Interviewer: The target is a YybH family protein from Edaphobacter aggregans, possibly just one domain of it, and the binder is a nanobody, numbered sequentially along its chain.

The target's sequence is: MHAKLPEEVDSLFFEAMNQGDIDAAVAFHEPTARWLQQSGKIISGLPDIRTELLGFLALKPKFTAEITALASGDENVALTRSTWSLMGTDANGQPVTMGAKSTEVVRRQSDGTWLFAIIAPGAD

The starting nanobody is: QVQLVETGGGLVQAGGSLRLSCAASGSDFSRYVMGWFRQAPGKEREFVATINPRGSSTYYADSVKGRFTISRDNGKNMVYLQMHSLKPEDTAIYYCAAAPNYWYVNENQYPYWGQGTQVTVSS

This is the structural model for those sequences.
Amino acid sequence: MHAKLPEEVDSLFFEAMNQGDIDAAVAFHEPTARWLQQSGKIISGLPDIRTELLGFLALKPKFTAEITALASGDENVALTRSTWSLMGTDANGQPVTMGAKSTEVVRRQSDGTWLFAIIAPGAD
Amino acid sequence: QVQLVETGGGLVQAGGSLRLSCAASGSDFSRYVMGWFRQAPGKEREFVATINPRGSSTYYADSVKGRFTISRDNGKNMVYLQMHSLKPEDTAIYYCAAAPNYWYVNENQYPYWGQGTQVTVSS
């Protein structure tokens, strides 16, 4: 599935995560995408992003999210926001509930689809 | 590297109010998710409330929604829990906790903890 609207980057990404599809989830990121953690740590590039996403997938998560988007006037870049939570199960079989607010920058690609360029959890 | 100290606990009558404070020191406080947990006698520690680093988003346990309010003052490195309409079942040691990215219901995901403050609600 390819995102044709800015907000679809978020919704299709969460759908991929709910299906356990790591390759699809990573594919919604630009090769140069950066993830700014609240600690100030910057995760750059797809291999490190994949490692982070595998951590979430180990929980066998069920995400729910509310998503909003605002595209730039020329519609080449957009700000997306998600308020999400997940329910899952840790390695010991114990239930996990967690979430955050995230802000993302998504960018229109040459083929008209959209991808994550920057992911910033906690930035609303 | 974050150190947390709770204050403001005490004895209060049912229906009363109390405000807990958590002072943070060490690393950059404004980058942490902050939470409150509580442990009643003979029970496991349970999630109460959480607030994101900017203070723009909160999440509450169902048992306290509408009665408790979490807030933060990043200029003073403080987190607060304002408690109203207190019940005897709110009697517990209340703990402040910090995590770097996400809020969790699960206590084992919080690397930093205070020592707790006792709240006792008399009937």

Where do they meet?

Designer: Mainly along the target's strand from Pro95 to Lys101, and at nearby Phe56 and Trp84, all contacted by the nanobody's CDR3 and, at Lys101, its CDR2. The CDR loops also reach target Gln38 and Asp124. Both the complexes and the binding outcomes are computed, not measured. Each mutant is compared with the template, the best design so far.

Interviewer: What happens with Ser30→Ile, Ser56→Thr and Asn106→Thr?

Designer: Predicted binding is much weaker. In the template, Ser56 in CDR2 hydrogen-bonds to target Asp124, Asn106 in CDR3 bonds to the backbone of target Pro95 and Thr97, and Ser30 in CDR1 has no steady contact. The mutant has no reliable pose, so I can't tell which edit is responsible.

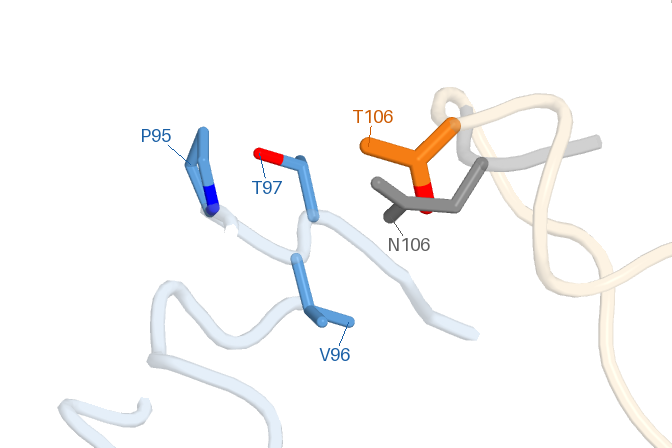
Asn106→Thr beside target Pro95, Val96 and Thr97, with the old side chain gray, the new one orange and target residues blue. In every panel, a dashed line is a polar contact in that particular model; some don't hold up in repeat predictions, and the text doesn't count them.

Interviewer: And Pro53→Leu, Tyr104→Gln and Val105→Leu?

Designer: That mutant is predicted to bind far more weakly. Yet the three positions still touch target Gln38, Met98 and Thr97 respectively, and hydrogen bonds even appear elsewhere. The contacts don't explain the loss, although glutamine may cover the greasy Met98 less well than an aromatic ring does.

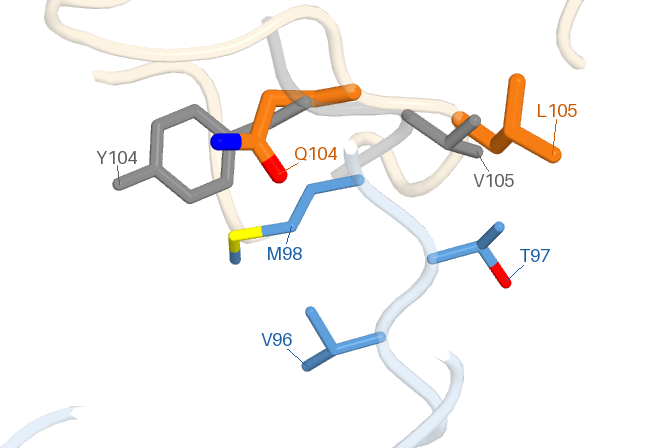
Tyr104→Gln and Val105→Leu with target Val96, Thr97 and Met98.

Interviewer: How about Ser56→Ile, Asn101→Ser and Asn106→Gln?

Designer: Predicted binding is weaker. Ile56 rests against target Asp124 but lacks a hydroxyl to bond with it. The shorter Ser101 loses contact with target Gln37. Gln106 bonds to target Thr97 but no longer to Pro95. Any of these could contribute.

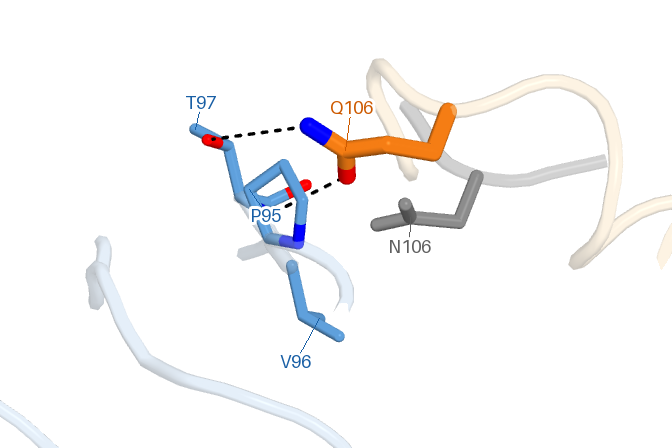
Asn106→Gln near target Pro95, Val96 and Thr97.

Interviewer: What do Arg31→Ser and Pro53→Leu do?

Designer: Predicted binding is about the same, and the template stays. Both original residues lie against target Gln38; Ser31 lets go and Leu53 only grazes it. Those contacts seem dispensable, and the earlier loss with Leu53 more likely comes from the edits at 104 and 105.

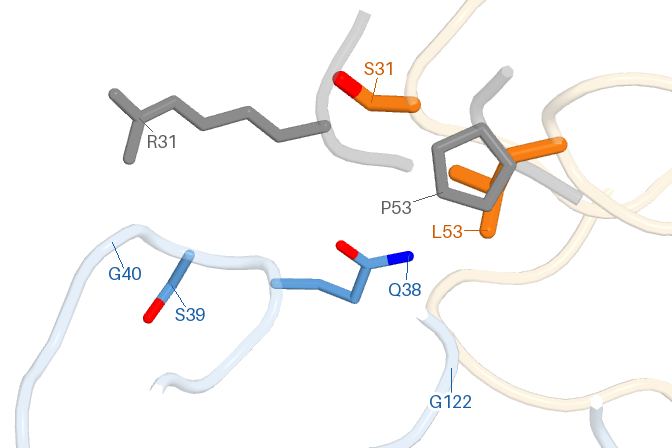
Pro53→Leu and Arg31→Ser around target Gln38, Ser39 and Gly122.

Interviewer: What about Ser57→Asp, Val105→Thr and Asn106→Thr?

Designer: This one is predicted to bind more tightly, and it becomes the template. Thr105 keeps valine's branched shape and its backbone pairing with target Thr97, and its hydroxyl adds a bond to that residue's backbone. Asp57 sits against target Lys101 as serine did, now with a complementary charge, though no salt bridge appears. Thr106 gives up asparagine's hydrogen bonds but still touches target Val96. The gain belongs to the three together.

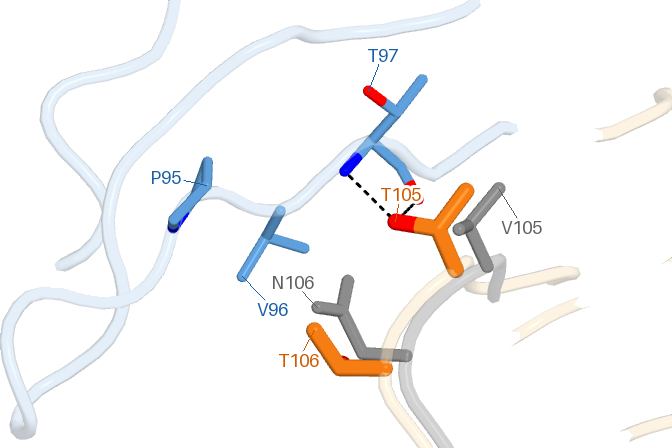
Asn106→Thr and Val105→Thr along target Pro95, Val96 and Thr97.

Interviewer: Where do Arg54→Gly, Ser56→Thr and Tyr102→Leu lead?

Designer: To much weaker predicted binding, with no dependable pose. In the template, Arg54 forms a salt bridge with target Asp124, which glycine cannot do. Tyr102 in CDR3 nestles among target Phe56, Trp84, Met98, Ala100 and Pro121. Leucine is hydrophobic too, but may be a poor substitute for a broad, flat ring there.

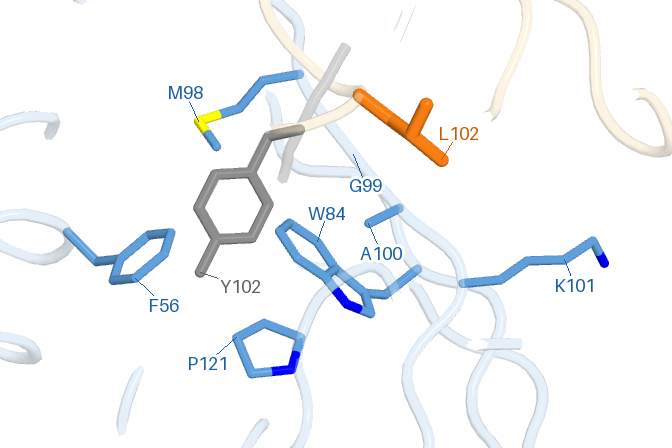
Tyr102→Leu, laid onto the earlier design's pose, among target Phe56, Trp84, Met98 and Pro121.

Interviewer: And Arg31→Asn with Arg54→Gly?

Designer: Again, predicted binding is far weaker. Asn31 loses arginine's bond to the backbone of target Gln38, while Gly54 loses the salt bridge, hydrogen bond and close fit with target Asp124. Since Arg31 has already been replaced at no apparent cost, I suspect position 54.

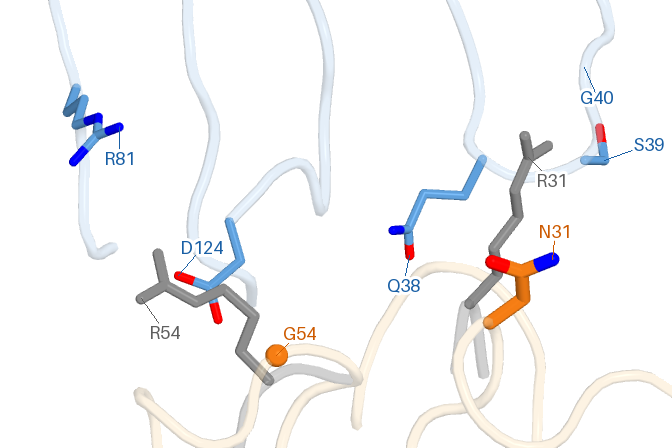
Arg31→Asn and Arg54→Gly with target Gln38, Ser39 and Asp124.

Interviewer: How do Tyr59→Phe and Tyr102→Asn fare?

Designer: The mutant is predicted to bind much more weakly, and its placement is uncertain. Tyr59 only brushes target Thr97, so its hydroxyl looks a small loss. The likelier cause is putting a small, polar asparagine into the hydrophobic patch that Tyr102 covers.

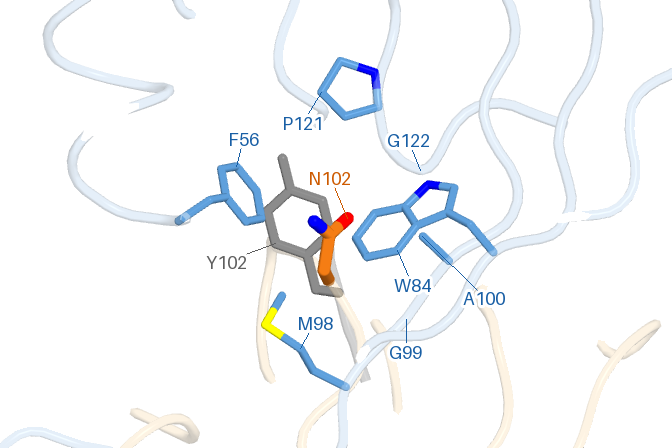
Tyr102→Asn, superimposed on the earlier design's pose, near target Phe56, Trp84 and Met98.

Interviewer: What comes of Trp103→Tyr and Thr105→Val?

Designer: Predicted binding is far weaker, and no convincing pose emerges. Valine drops the hydroxyl bond to target Thr97, but it is also the starting residue, which points suspicion at position 103. Trp103 spreads over target Ser85, Thr97, Met98 and Gly99, and bonds to the Gly99 backbone through both its main chain and its side chain. Tyrosine is smaller and lacks the indole NH.

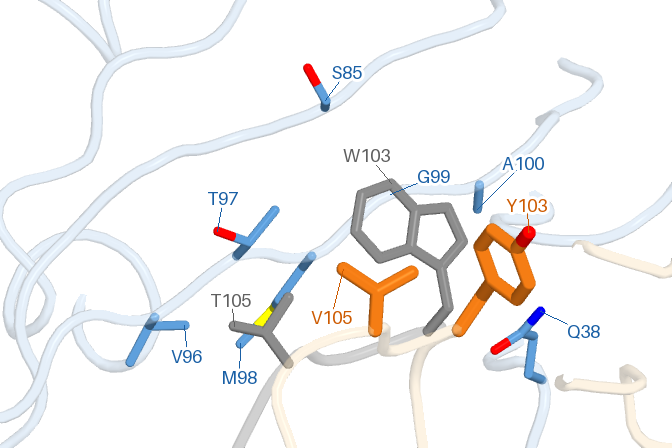
Trp103→Tyr and Thr105→Val beside target Ser85, Thr97, Met98 and Gly99.

Interviewer: And Tyr102→His with Asn108→Asp?

Designer: They give much weaker predicted binding, without a trustworthy pose. Histidine keeps a ring, but a smaller, more polar one that probably suits the hydrophobic patch less. Asn108 in CDR3 skims target Asp90, so aspartate could also bring two negative charges together.

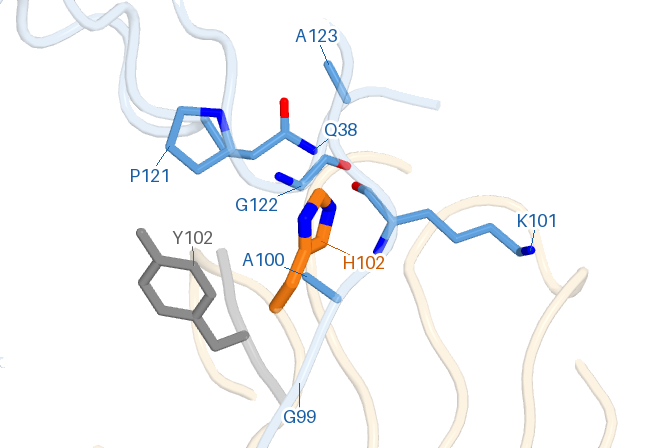
Tyr102→His, laid onto the earlier design's pose, near target Ala100, Lys101 and Pro121.

Interviewer: What about Ser56→Thr and Ala99→Val?

Designer: Predicted binding is stronger, and both edits enter the template. Thr56 keeps serine's hydrogen bond to target Asp124, and position 99 in CDR3 has no steady target contact before or after. Elsewhere, Arg31 and Asn101 gain bonds to the backbone of target Ser39, while Arg54 and Thr106 lose some packing. The bulkier side chains may adjust the loops, but that is an inference. Thr56 and Thr106 are evidently tolerated, so the first mutant's loss may reflect Ile30 or that particular combination.

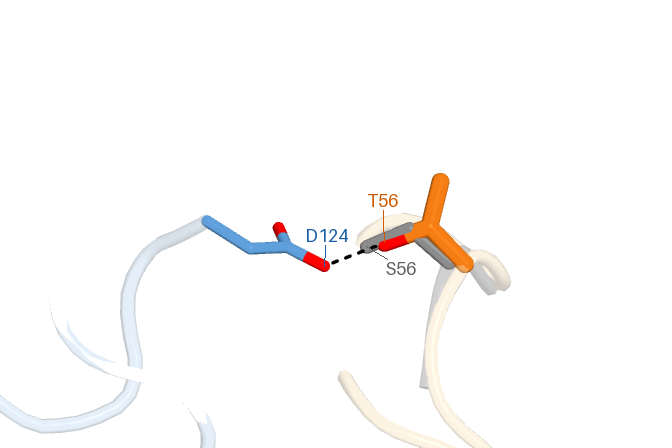
Ser56→Thr beside target Asp124, with the old binder laid onto the new pose.

Interviewer: How do Arg31→Thr, Trp103→Tyr and Tyr104→Asn turn out?

Designer: The mutant is predicted to bind far more weakly. Tyr103 keeps the main-chain pairing with target Gly99 but loses the side-chain bond, and trades contact with target Ser85 and Thr97 for Ala100. Asn104 still touches target Met98, with less surface to offer. Thr31 and Asn101 make no bonds to target Ser39. Asp57 gains a salt bridge with target Lys101, but also comes near the like-charged Asp124.

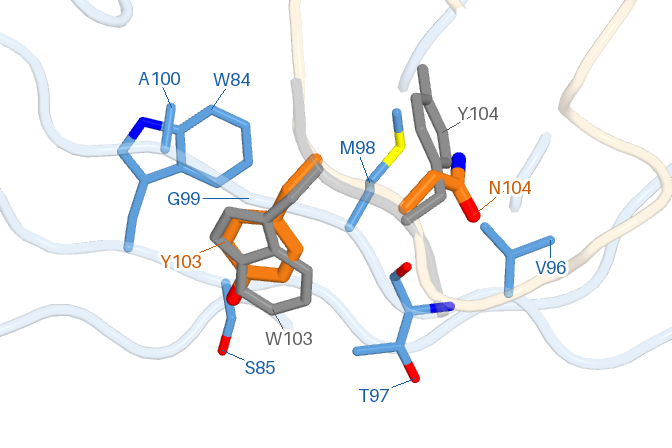
Trp103→Tyr and Tyr104→Asn with target Ser85, Thr97, Met98 and Gly99.

Interviewer: And Asp57→Trp with Tyr102→His?

Designer: Predicted binding is much weaker, and the pose is unresolved. Tryptophan replaces a small acid beside target Lys101 with a bulky neutral ring. Still, His102 has now accompanied a large loss with two different partners, which suggests it fits poorly against target Phe56 and Trp84.

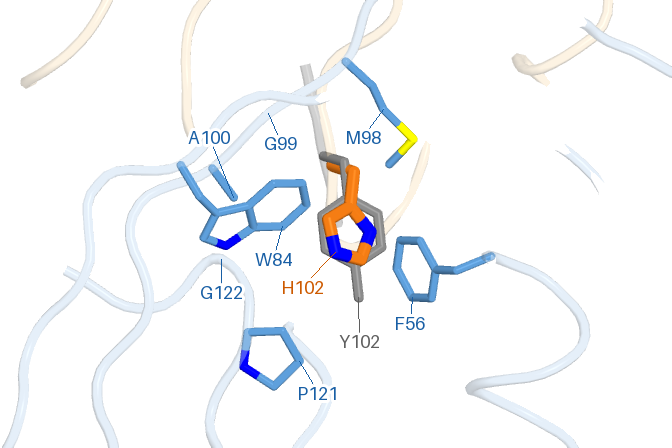
Tyr102→His among target Phe56, Trp84, Met98 and Pro121.

Interviewer: What is the effect of Arg31→Gly and Tyr59→Arg?

Designer: This pair is predicted to bind more tightly and is carried into the template. The contacts don't say why. Gly31 gives up arginine's bond to target Ser39 and only skims the surface, while position 59 in CDR2 has no steady contact either way. Thr106 regains target Val96, but Asn52 loses a bond to target Asp124 and Thr105 loses packing against target Thr97.

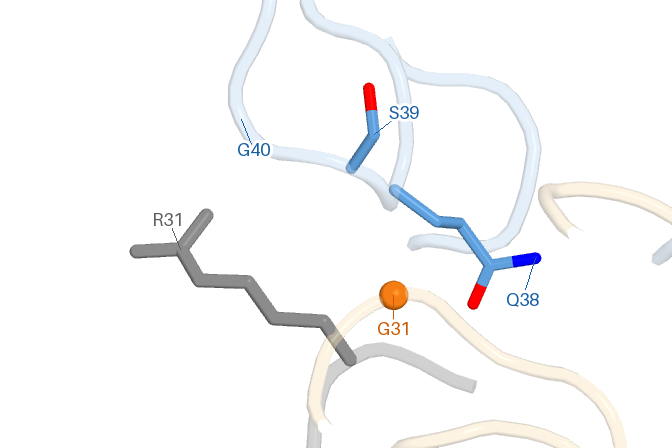
Arg31→Gly near target Gln38, Ser39 and Gly40.

Interviewer: What about Tyr102→Arg, Trp103→Tyr and Asn108→Val?

Designer: Predicted binding is far weaker, with no reliable placement. Arginine brings a charge to the hydrophobic patch, and tyrosine again removes the indole lying over target Gly99. Asn108 hardly reaches target Asp90 and Gln94, so the other two edits are the likelier causes.

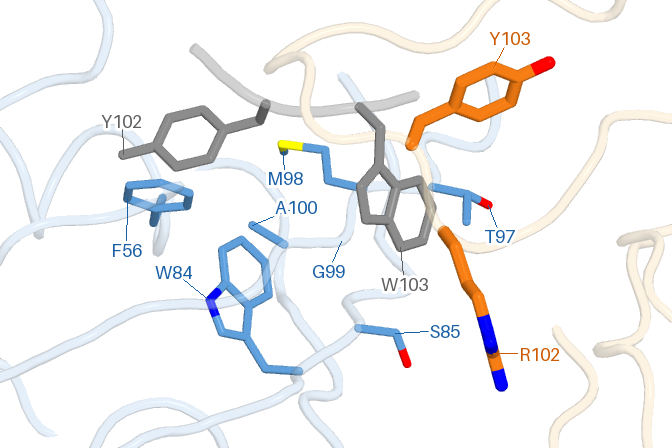
Trp103→Tyr and Tyr102→Arg with target Phe56, Trp84, Met98 and Gly99.

Interviewer: And Arg54→Tyr, Tyr104→Gly and Thr105→His?

Designer: That mutant is predicted to bind much more weakly, and its pose is in doubt. Tyr54 cannot form the salt bridge with target Asp124. Gly104 removes the ring lying on target Val96 and Met98, and may loosen the loop. His105 adds bulk where the backbone pairs with target Thr97. Their effects can't be separated.

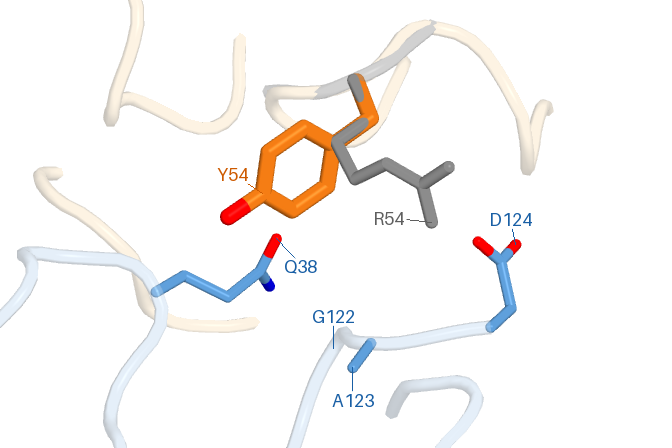
Arg54→Tyr, placed on the earlier design's pose, near target Gln38, Ala123 and Asp124.

Interviewer: How do Gly31→Tyr and Asn108→Asp fare?

Designer: Predicted binding is far weaker. Tyr31 presses against target Gln38, which glycine only grazes, and Asn101 loses a backbone hydrogen bond to that residue. Asp108 sits close to target Asp90. Crowding, charge repulsion or both could account for the loss.

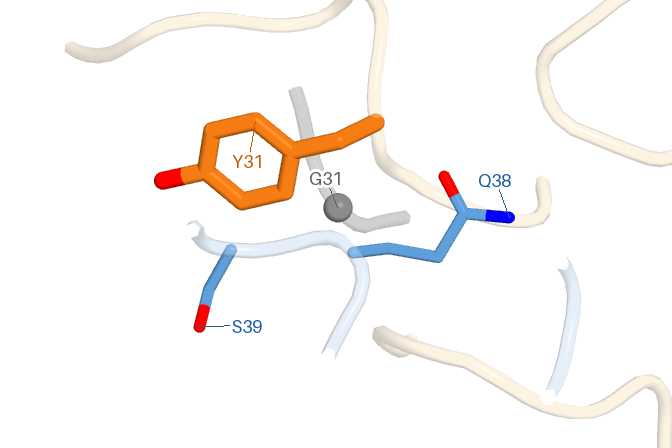
Gly31→Tyr beside target Gln38 and Ser39.

Interviewer: Which design comes out best overall?

Designer: The template carrying Arg31→Gly, Ser56→Thr, Ser57→Asp, Tyr59→Arg, Ala99→Val, Val105→Thr and Asn106→Thr. It is predicted to bind much more tightly than the starting nanobody, with a confidently modelled interface.

Its sequence is: QVQLVETGGGLVQAGGSLRLSCAASGSDFSGYVMGWFRQAPGKEREFVATINPRGTDTRYADSVKGRFTISRDNGKNMVYLQMHSLKPEDTAIYYCAAVPNYWYTTENQYPYWGQGTQVTVSS

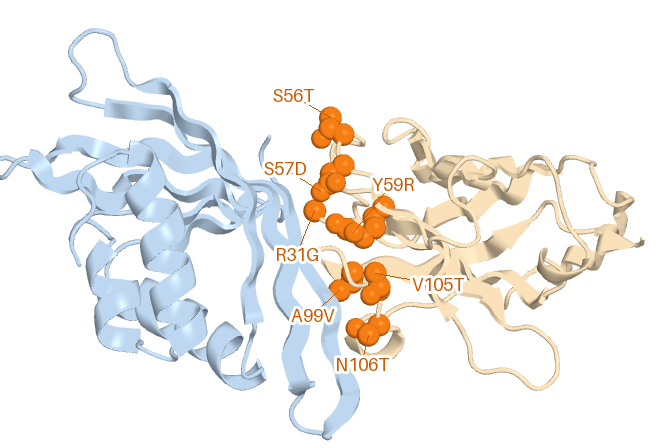
The whole final complex, with the target pale blue, the binder pale orange and side chains that differ from the start as orange spheres.

Interviewer: So what does this target want from a binder?

Designer: The predictions favor a CDR3 that pairs its backbone with target Thr97 and Gly99 and covers the surrounding surface with large aromatics: Tyr102 in the patch around target Phe56 and Trp84, Trp103 over Gly99, and Tyr104 on Val96 and Met98. Asn101 bonds to the backbone of target Gln38 and Ser39, and small, branched threonines suit 105 and 106.

In CDR2, they favor a positive Arg54 and a hydroxyl at 56 facing target Asp124, with aspartate at 57 beside target Lys101. Gly31, Arg59 and Val99 come with predicted gains despite making little or no contact.

They disfavor smaller or more polar replacements at 102 to 104, losing Arg54, an acid at 108 near target Asp90, and possibly tyrosine at 31. Because every mutant combines edits, these preferences are inferences, firmest where a pattern recurs, as it does at 54 and 102 to 104.